Side-chain substitutions in a minibinder against a Marinomonas acetyltransferase

The target is a RimJ/RimL family protein N-acetyltransferase from Marinomonas.

Target sequence: MKTELQLRPANMNDADCLLAWRNDRATREASLCTARVEVADHIKWLRSAISNDQQRLYIAEVNHRAVGSIRADREGECWILSWTVAPRSRGKGIAQQMLKCFIEGCNETLLAQIKVNNIASQKVAVRAGFVLQDVQDGIFFYQRNAD

Starting binder: MTRRERRARRARRARLRVLRRLQEAVILNAERLTRRLLERLVRDLKRATDRRSAATGDQRVARWYEEYFGGGGDAYLARVRAD

The predicted pose of the binder on its target:
């Protein structure tokens, strides 16, 4: 049987892996904010994120192993997406699979804000049907309309 | 909105269309084309960008190409293909 990526809601047991992924050097350099995140701030953020209807946070799993996360933050009538692949799972098309899986379950307008030097995420967005809308201050602004 | 502001918005939208087309051309063709053909595509897009800038006098198109594709479309292409 082919192994398929599944998305599940995050919970507090995901705190350690999410923090480790967020503080990985490559992740930080690709993110809009490059600073390391402290444990106490991360725990506060995660607790809020899983109990807030203005945020959706999913863990991507393959064979019951966490391989990445995808996050949606409400912005007016739209959702701003962010995604992260576990360092050990990079180079395997995980980001593209996560985004496709999320889109299959979501018929709403999606936005993404991606640094101009983050080519990997630009590829994922464009291949998933996001369209470049604007560029400001080194950030590309993408949109994918609902079907 | 003034006449000058309307012209600036139209020019900005036109530049965004160019950037969008360049980005889509490279990204969506990276897996279908050989490295040599994709490098040629990038060079041809740069030449077309330069001709448009020269013809219109609007050097911002060429500057956006340099800013977002970096002084080497080859570098951008290499990163697009590395994944």
């Amino acid at each position: 049987m082919k192994t398929e990526l599944q998305l599940r809601p995050a919970n507090m047991n995901d705190a350690d892996c999410l923090l480790a992924w967020r503080n990985d050097r490559a992740t930080r350099e690709a993110s809009l904010c490059t600073a390391r995140v402290e444990v106490a701030d991360h725990i506060k953020w995660l607790r809020s994120a899983i109990s807030n209807d203005q945020q959706r946070l999913y863990i991507a799993e393959v064979n019951h192993r966490a391989v990445g996360s995808i996050r949606a933050d409400r912005e007016g009538e739209c959702w701003i997406l962010s995604w992260t692949v576990a360092p050990r799972s990079r180079g395997k098309g995980i980001a593209q699979q996560m985004l496709k899986c999320f889109i299959e379950g979501c018929n709403e307008t999606l936005l993404a804000q991606i640094k101009v030097n983050n080519i990997a995420s630009q590829k994922v967005a464009v291949r998933a049907g996001f369209v470049l809308q604007d560029v400001q201050d080194g950030i590309f602004f993408y949109q994918r309309n609902a079907d | 909105m003034t006449r000058r502001e309307r012209r600036a918005r139209r020019a900005r939208r036109a530049r965004l269309r160019v950037l969008r087309r360049l980005q889509e051309a490279v990204i969506l063709n990276a897996e279908r084309l050989t490295r040599r053909l994709l490098e040629r595509l990038v060079r041809d897009l740069k030449r077309a960008t330069d001709r448009r800038s020269a013809a219109t006098g609007d050097q911002r198109v060429a500057r956006w190409y340099e800013e977002y594709f970096g002084g080497g479309g080859d570098a951008y292409l290499a990163r697009v293909r590395a994944d």

All structures and binding effects described here are predicted by computation, and none has been measured.

The first variant, R79H, replaces an arginine in binder helix 4 that lies against target Ile119 and hydrogen-bonds to the backbone of target Asn117. In the model, it leaves the binder far worse at binding. No reliable bound arrangement emerges, perhaps because histidine lacks arginine's reach and flexibility. The starting design remains the incumbent, the best so far and the basis of the next variant.

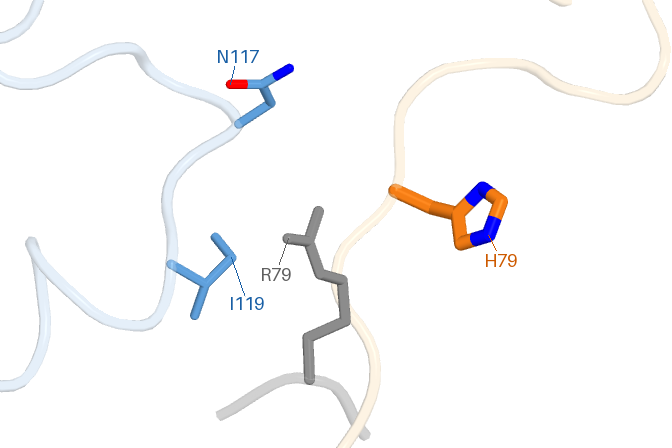
R79H laid onto the earlier pose, with the old side chain gray, the new one orange, and target Asn117 and Ile119 blue. Dashes in these pictures mark polar contacts in a single prediction; a bond that most other predictions lack is treated as absent in the text.

L16W enlarges a helix 1 leucine that rests on target Asp134. The predicted outcome is a large loss of affinity. The binder's placement becomes uncertain, suggesting that the site has no room for an indole ring.

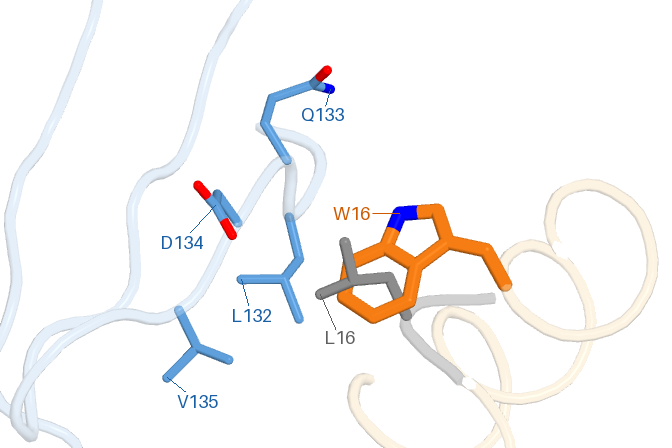
L16W beside target Leu132, Gln133, Asp134 and Val135.

V80Y alters a helix 4 valine that touches target Lys123 and hydrogen-bonds to it through its own backbone. The substitution is computed to weaken binding. Tyrosine keeps both interactions, reaches target Ile119 and hydrogen-bonds to target Arg127, so the contacts do not explain the loss.

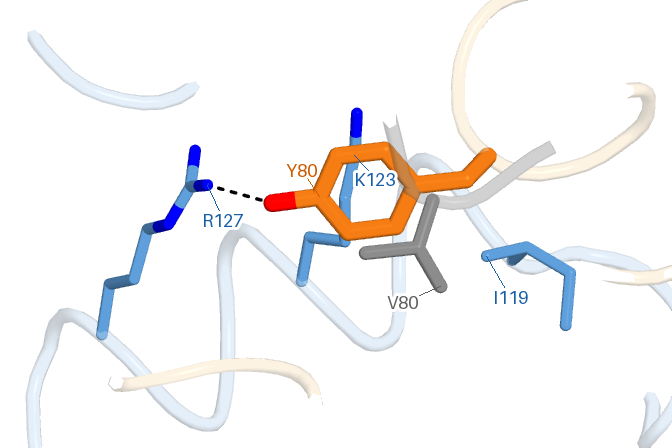
V80Y with target Ile119, Lys123 and Arg127.

Y76F removes the hydroxyl from a helix 4 tyrosine lying against target Ile119. Compared with the incumbent, this variant is the weaker predicted binder. The phenylalanine makes no lasting contact, and binder Tyr68 loses touch with target Val116. The hydroxyl may help position this part of the binder.

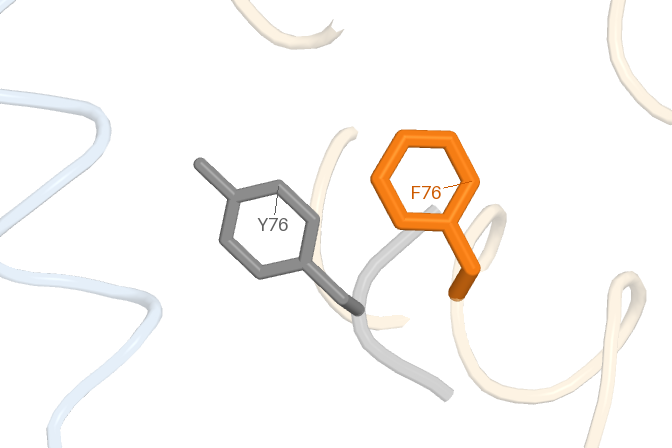
Y76F, with the old binder laid onto the new pose and no target residue near enough to draw.

E24R+R60S changes a helix 1 glutamate that grazes target Val126 and Val131, and a helix 3 arginine with no persistent target contact. Taken together, the substitutions are predicted to favor binding. Binder Arg24 only brushes target Val126 and Phe130, and binder Ser60 finds no steady partner. The contacts offer no explanation, and neither substitution can be credited alone. Both pass into the new incumbent.

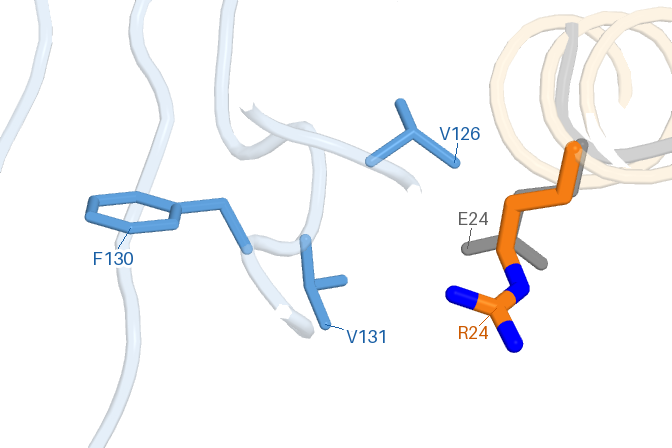
E24R near target Val126, Phe130 and Val131.

D83W replaces the binder's last residue, a loop aspartate in glancing contact with target Lys123. With it, the modelled hold on the target loosens sharply. Tryptophan rests on target Ala120 and its backbone hydrogen-bonds to target Lys123, but binder Val80 stops packing against that lysine. The bulky ring may unsettle the end of helix 4.

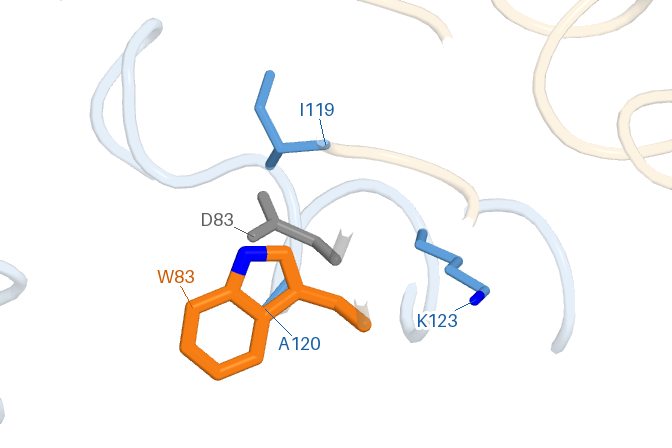
D83W with target Ile119, Ala120 and Lys123.

L16H puts a polar ring in place of the helix 1 leucine on target Asp134. In the model, the binder becomes much worse at binding and has no dependable pose. Since tryptophan also fares badly, the position seems to prefer a moderately sized aliphatic side chain to a rigid ring.

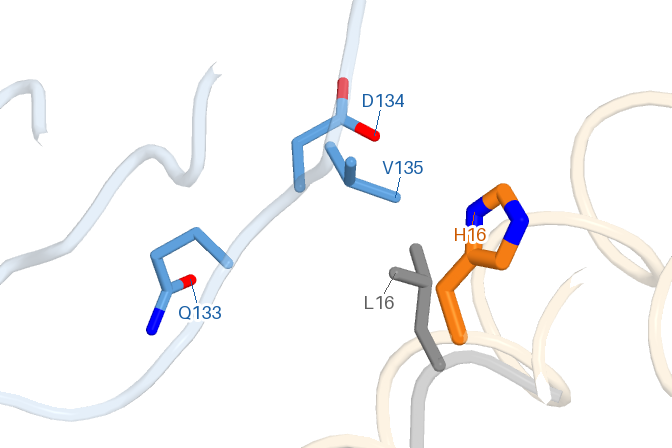
L16H laid onto the earlier pose, beside target Gln133, Asp134 and Val135.

Q23L+D83Y replaces the terminal aspartate near target Lys123 and a helix 1 glutamine that hydrogen-bonds to target Gln122 and Tyr142 while lying against the latter. The prediction is a steep fall in affinity, with no well-defined complex. Leucine cannot make the glutamine's side-chain hydrogen bonds, and tyrosine brings aromatic bulk back to the terminus, so either could be responsible.

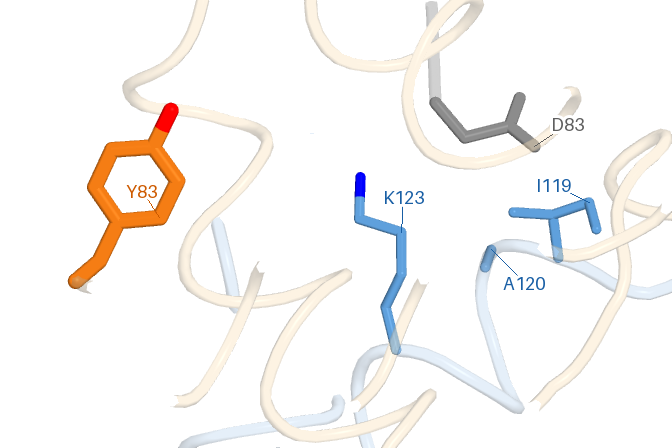
D83Y laid onto the earlier pose, near target Ile119, Ala120 and Lys123.

R79F exchanges the helix 4 arginine on target Ile119 for phenylalanine. This is expected to make the binder bind far worse. Its position on the target is unresolved, as with histidine, suggesting that a ring is a poor substitute for the long, flexible, charged side chain.

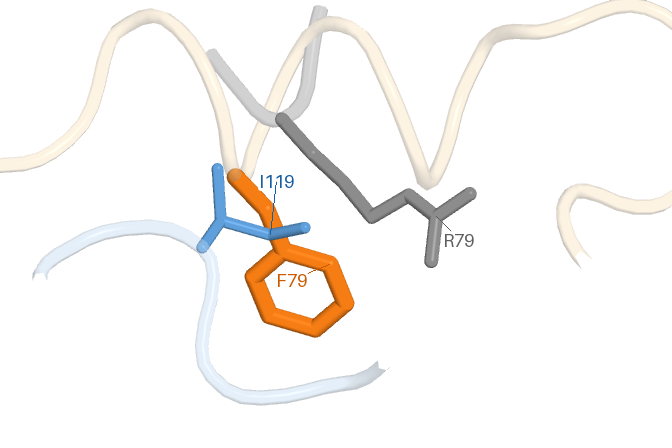
R79F beside target Ile119.

D83N neutralizes the terminal aspartate side chain that skims target Lys123. Against the incumbent, the variant is predicted to be neither stronger nor weaker, and it is not kept. Asparagine touches target Ile119 and Ala120, and its backbone hydrogen-bonds to target Lys123. Small size may matter more here than side-chain charge.

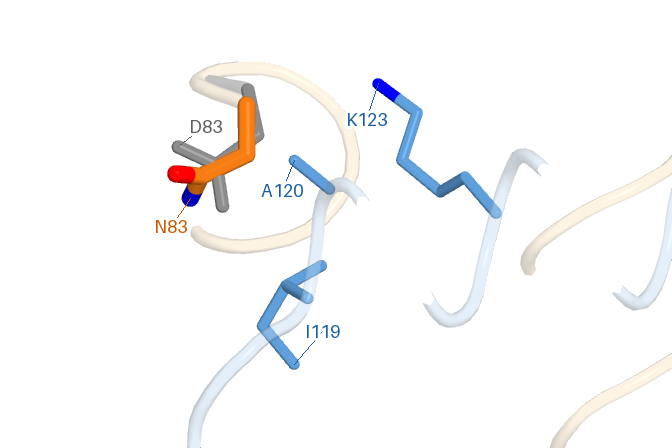
D83N with target Ile119, Ala120 and Lys123.

R79V shortens the helix 4 side chain that covers target Ile119. On its own, it appears in the model to disfavor binding. Valine has no stable target contact, and the binder shifts. Binder Glu31 gains a salt bridge to target Arg127 and binder Tyr68 meets target Ile119, while binder Ile27 and Val80 lose their packing on target Gln122 and Lys123, respectively. The penalty is smaller than for the rings, but all three replacements point to a need for arginine's length or charge.

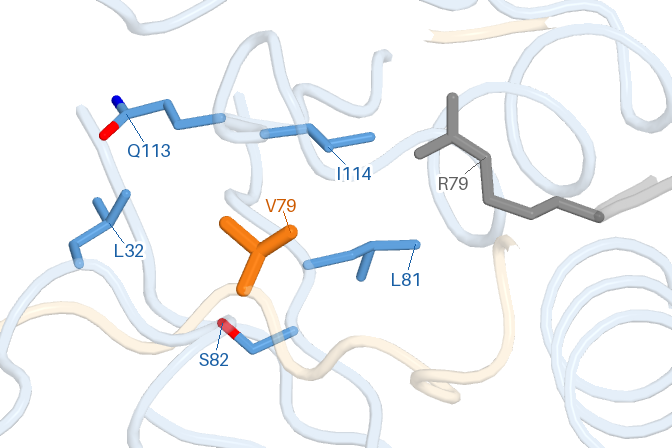
R79V, with the old binder laid onto the new pose and target Leu32, Leu81, Ser82, Gln113 and Ile114 drawn.

R52F replaces a helix 2 arginine that has no regular partner on the target. With this substitution, the computed hold tightens greatly. Phenylalanine settles on target Val135, and covering that hydrophobic strand residue probably drives the gain. Binder Ser60 now hydrogen-bonds to the backbone of target Gly138, and the backbone of binder Arg79 to target Lys123, although binder Gln23, Trp64 and Tyr68 give up packing on target Tyr142, Val135 and Val116, respectively. This variant becomes the incumbent.

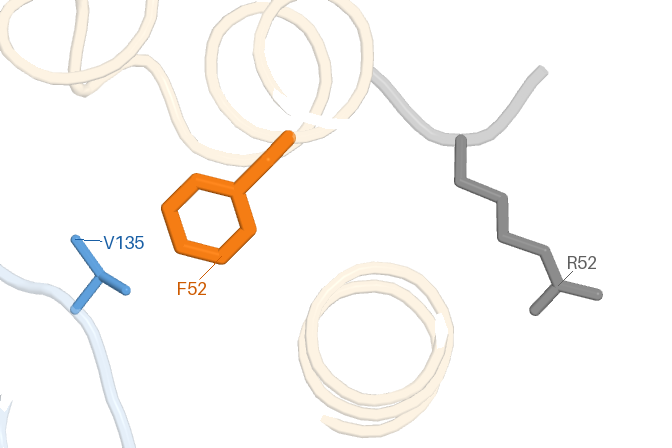
R52F beside target Val135, with the old binder laid onto the new pose.

I27D puts a carboxylate where a helix 1 isoleucine lies across Lys123 and Val126 of a target helix. In the model, the binder is left far worse at binding, without a credible pose. Despite the nearby lysine's charge, the patch seems to call for nonpolar surface, and burying an aspartate would be costly.

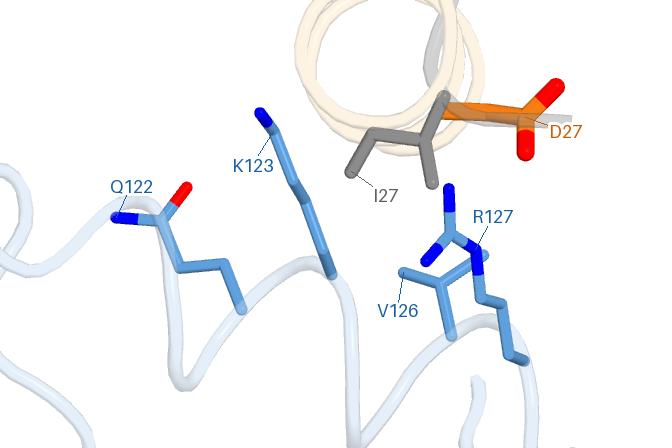
I27D with target Gln122, Lys123, Val126 and Arg127.

R20L removes a helix 1 arginine that runs along target Val131 and Leu132 and hydrogen-bonds to the latter's backbone. The predicted result is a severe loss of affinity, and the binder cannot be placed reliably. Leucine offers hydrophobic surface but no side-chain donor, so the bond to the strand is probably important.

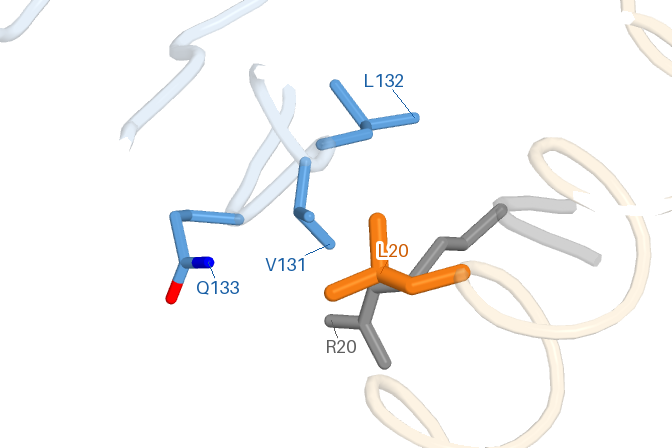
R20L beside target Val131, Leu132 and Gln133.

R15L changes a helix 1 arginine that makes no sustained target contact. The substitution is computed to improve binding. Leucine itself only grazes target Val135, but binder Leu19 gains packing on target Phe140, and binder Gln23 on target Val126 and Tyr142, while the backbone bond from binder Arg79 to target Lys123 disappears. The benefit may be indirect, through better seating of helix 1. R15L joins the incumbent.

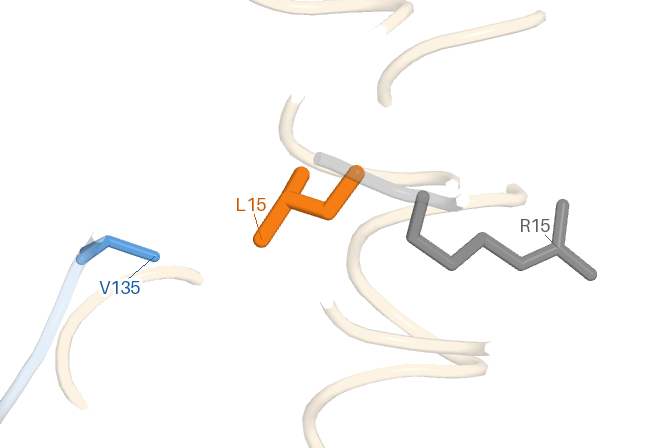
R15L near target Val135.

L19R+F52Q replaces the helix 1 leucine on target Leu132 and Phe140, and the helix 2 phenylalanine on target Val135. Relative to the incumbent, this is by far the weaker predicted binder, with no convincing complex. Both substitutions bring polar groups to hydrophobic strand residues, a likely cause, though their shares cannot be separated.

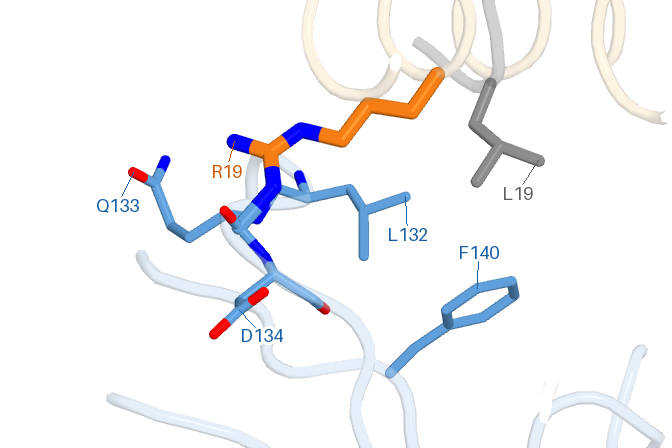
L19R with target Leu132, Gln133, Asp134 and Phe140.

I27F enlarges the helix 1 isoleucine, which now touches target Lys123, Val126 and Arg127. Taken alone, it appears neutral for predicted binding and is not adopted. The ring spreads over target Ile119, Gln122, Lys123 and Val126, the residue's backbone hydrogen-bonds to target Arg127, and binder Asp83 meets target Ala120. Set beside I27D, this suggests that hydrophobicity matters more here than exact shape.

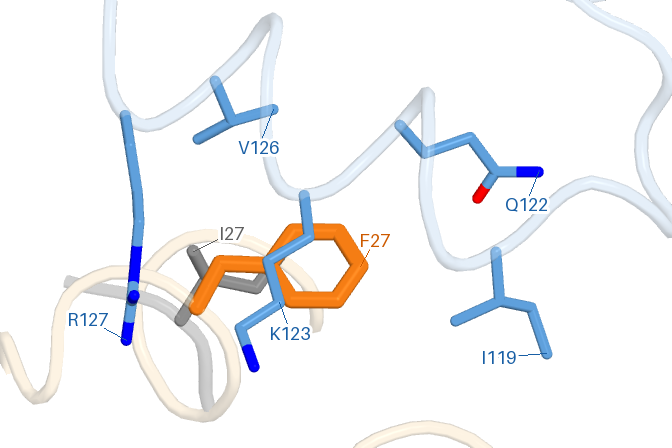
I27F among target Ile119, Gln122, Lys123, Val126 and Arg127.

L28F+V80K alters a helix 1 leucine on target Val126 and Arg127, and the helix 4 valine whose backbone bonds to target Lys123. With the pair, the predicted hold loosens greatly. Binder Phe28 keeps the leucine's partners, but binder Lys80 has no steady contact, and binder Gln23 and Trp64 change partners. Repulsion between the new lysine and target Lys123 is plausible, as is crowding by the ring, and neither effect is isolated.

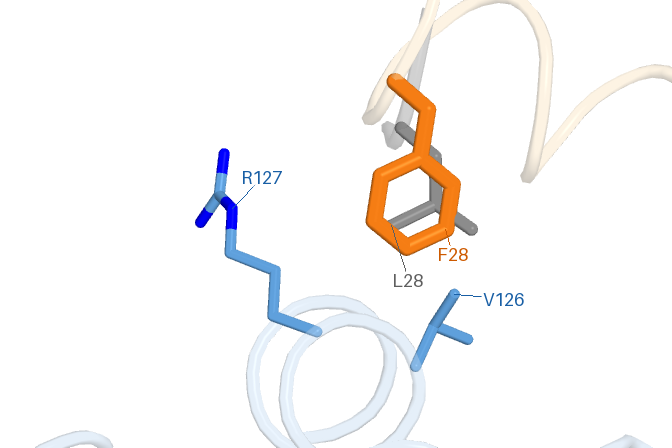
L28F beside target Val126 and Arg127.

The best design of the series carries R15L+E24R+R52F+R60S. It is predicted to bind far better than the starting design, and its interface is modelled with confidence.

Final binder: MTRRERRARRARRALLRVLRRLQRAVILNAERLTRRLLERLVRDLKRATDRFSAATGDQSVARWYEEYFGGGGDAYLARVRAD

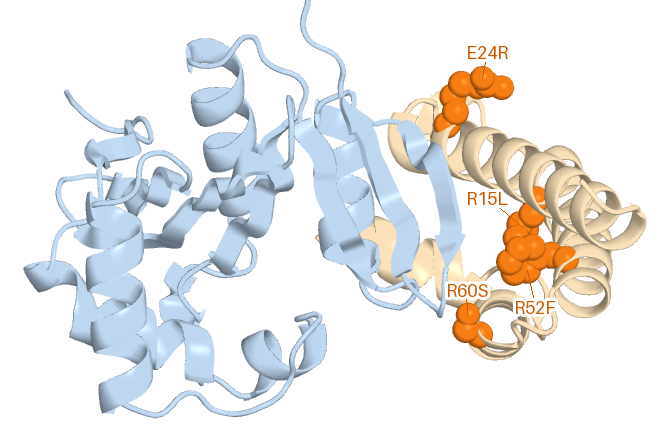
The final complex, with the target pale blue, the binder pale orange and the side chains that differ from the start as orange spheres.

The predictions favor a binder whose helix 1 spans the target's strands and the neighboring helix. Along the strands, binder Arg12 forms a salt bridge with target Asp134, and binder Arg12 and Arg20 hydrogen-bond to the target backbone. Binder Leu16 and Leu19 supply aliphatic packing, Leu15 helps from the margin, and Phe52 of helix 2 covers target Val135. Toward the target helix, the favored design keeps binder Gln23 for its bond to target Tyr142, and hydrophobic side chains at binder positions 27 and 28 over target Val126. In helix 4, the predictions prefer binder Tyr76 and Arg79 against target Ile119, followed by Val80 and a small polar terminal residue.

They disfavor rings at binder positions 16 and 79, an acid at 27, tryptophan at 83, and loss of the Arg20 side chain or the Tyr76 hydroxyl. Extra contacts alone are a poor guide: the predicted gains come from positions that had scarcely engaged the target, with the established interface residues left in place.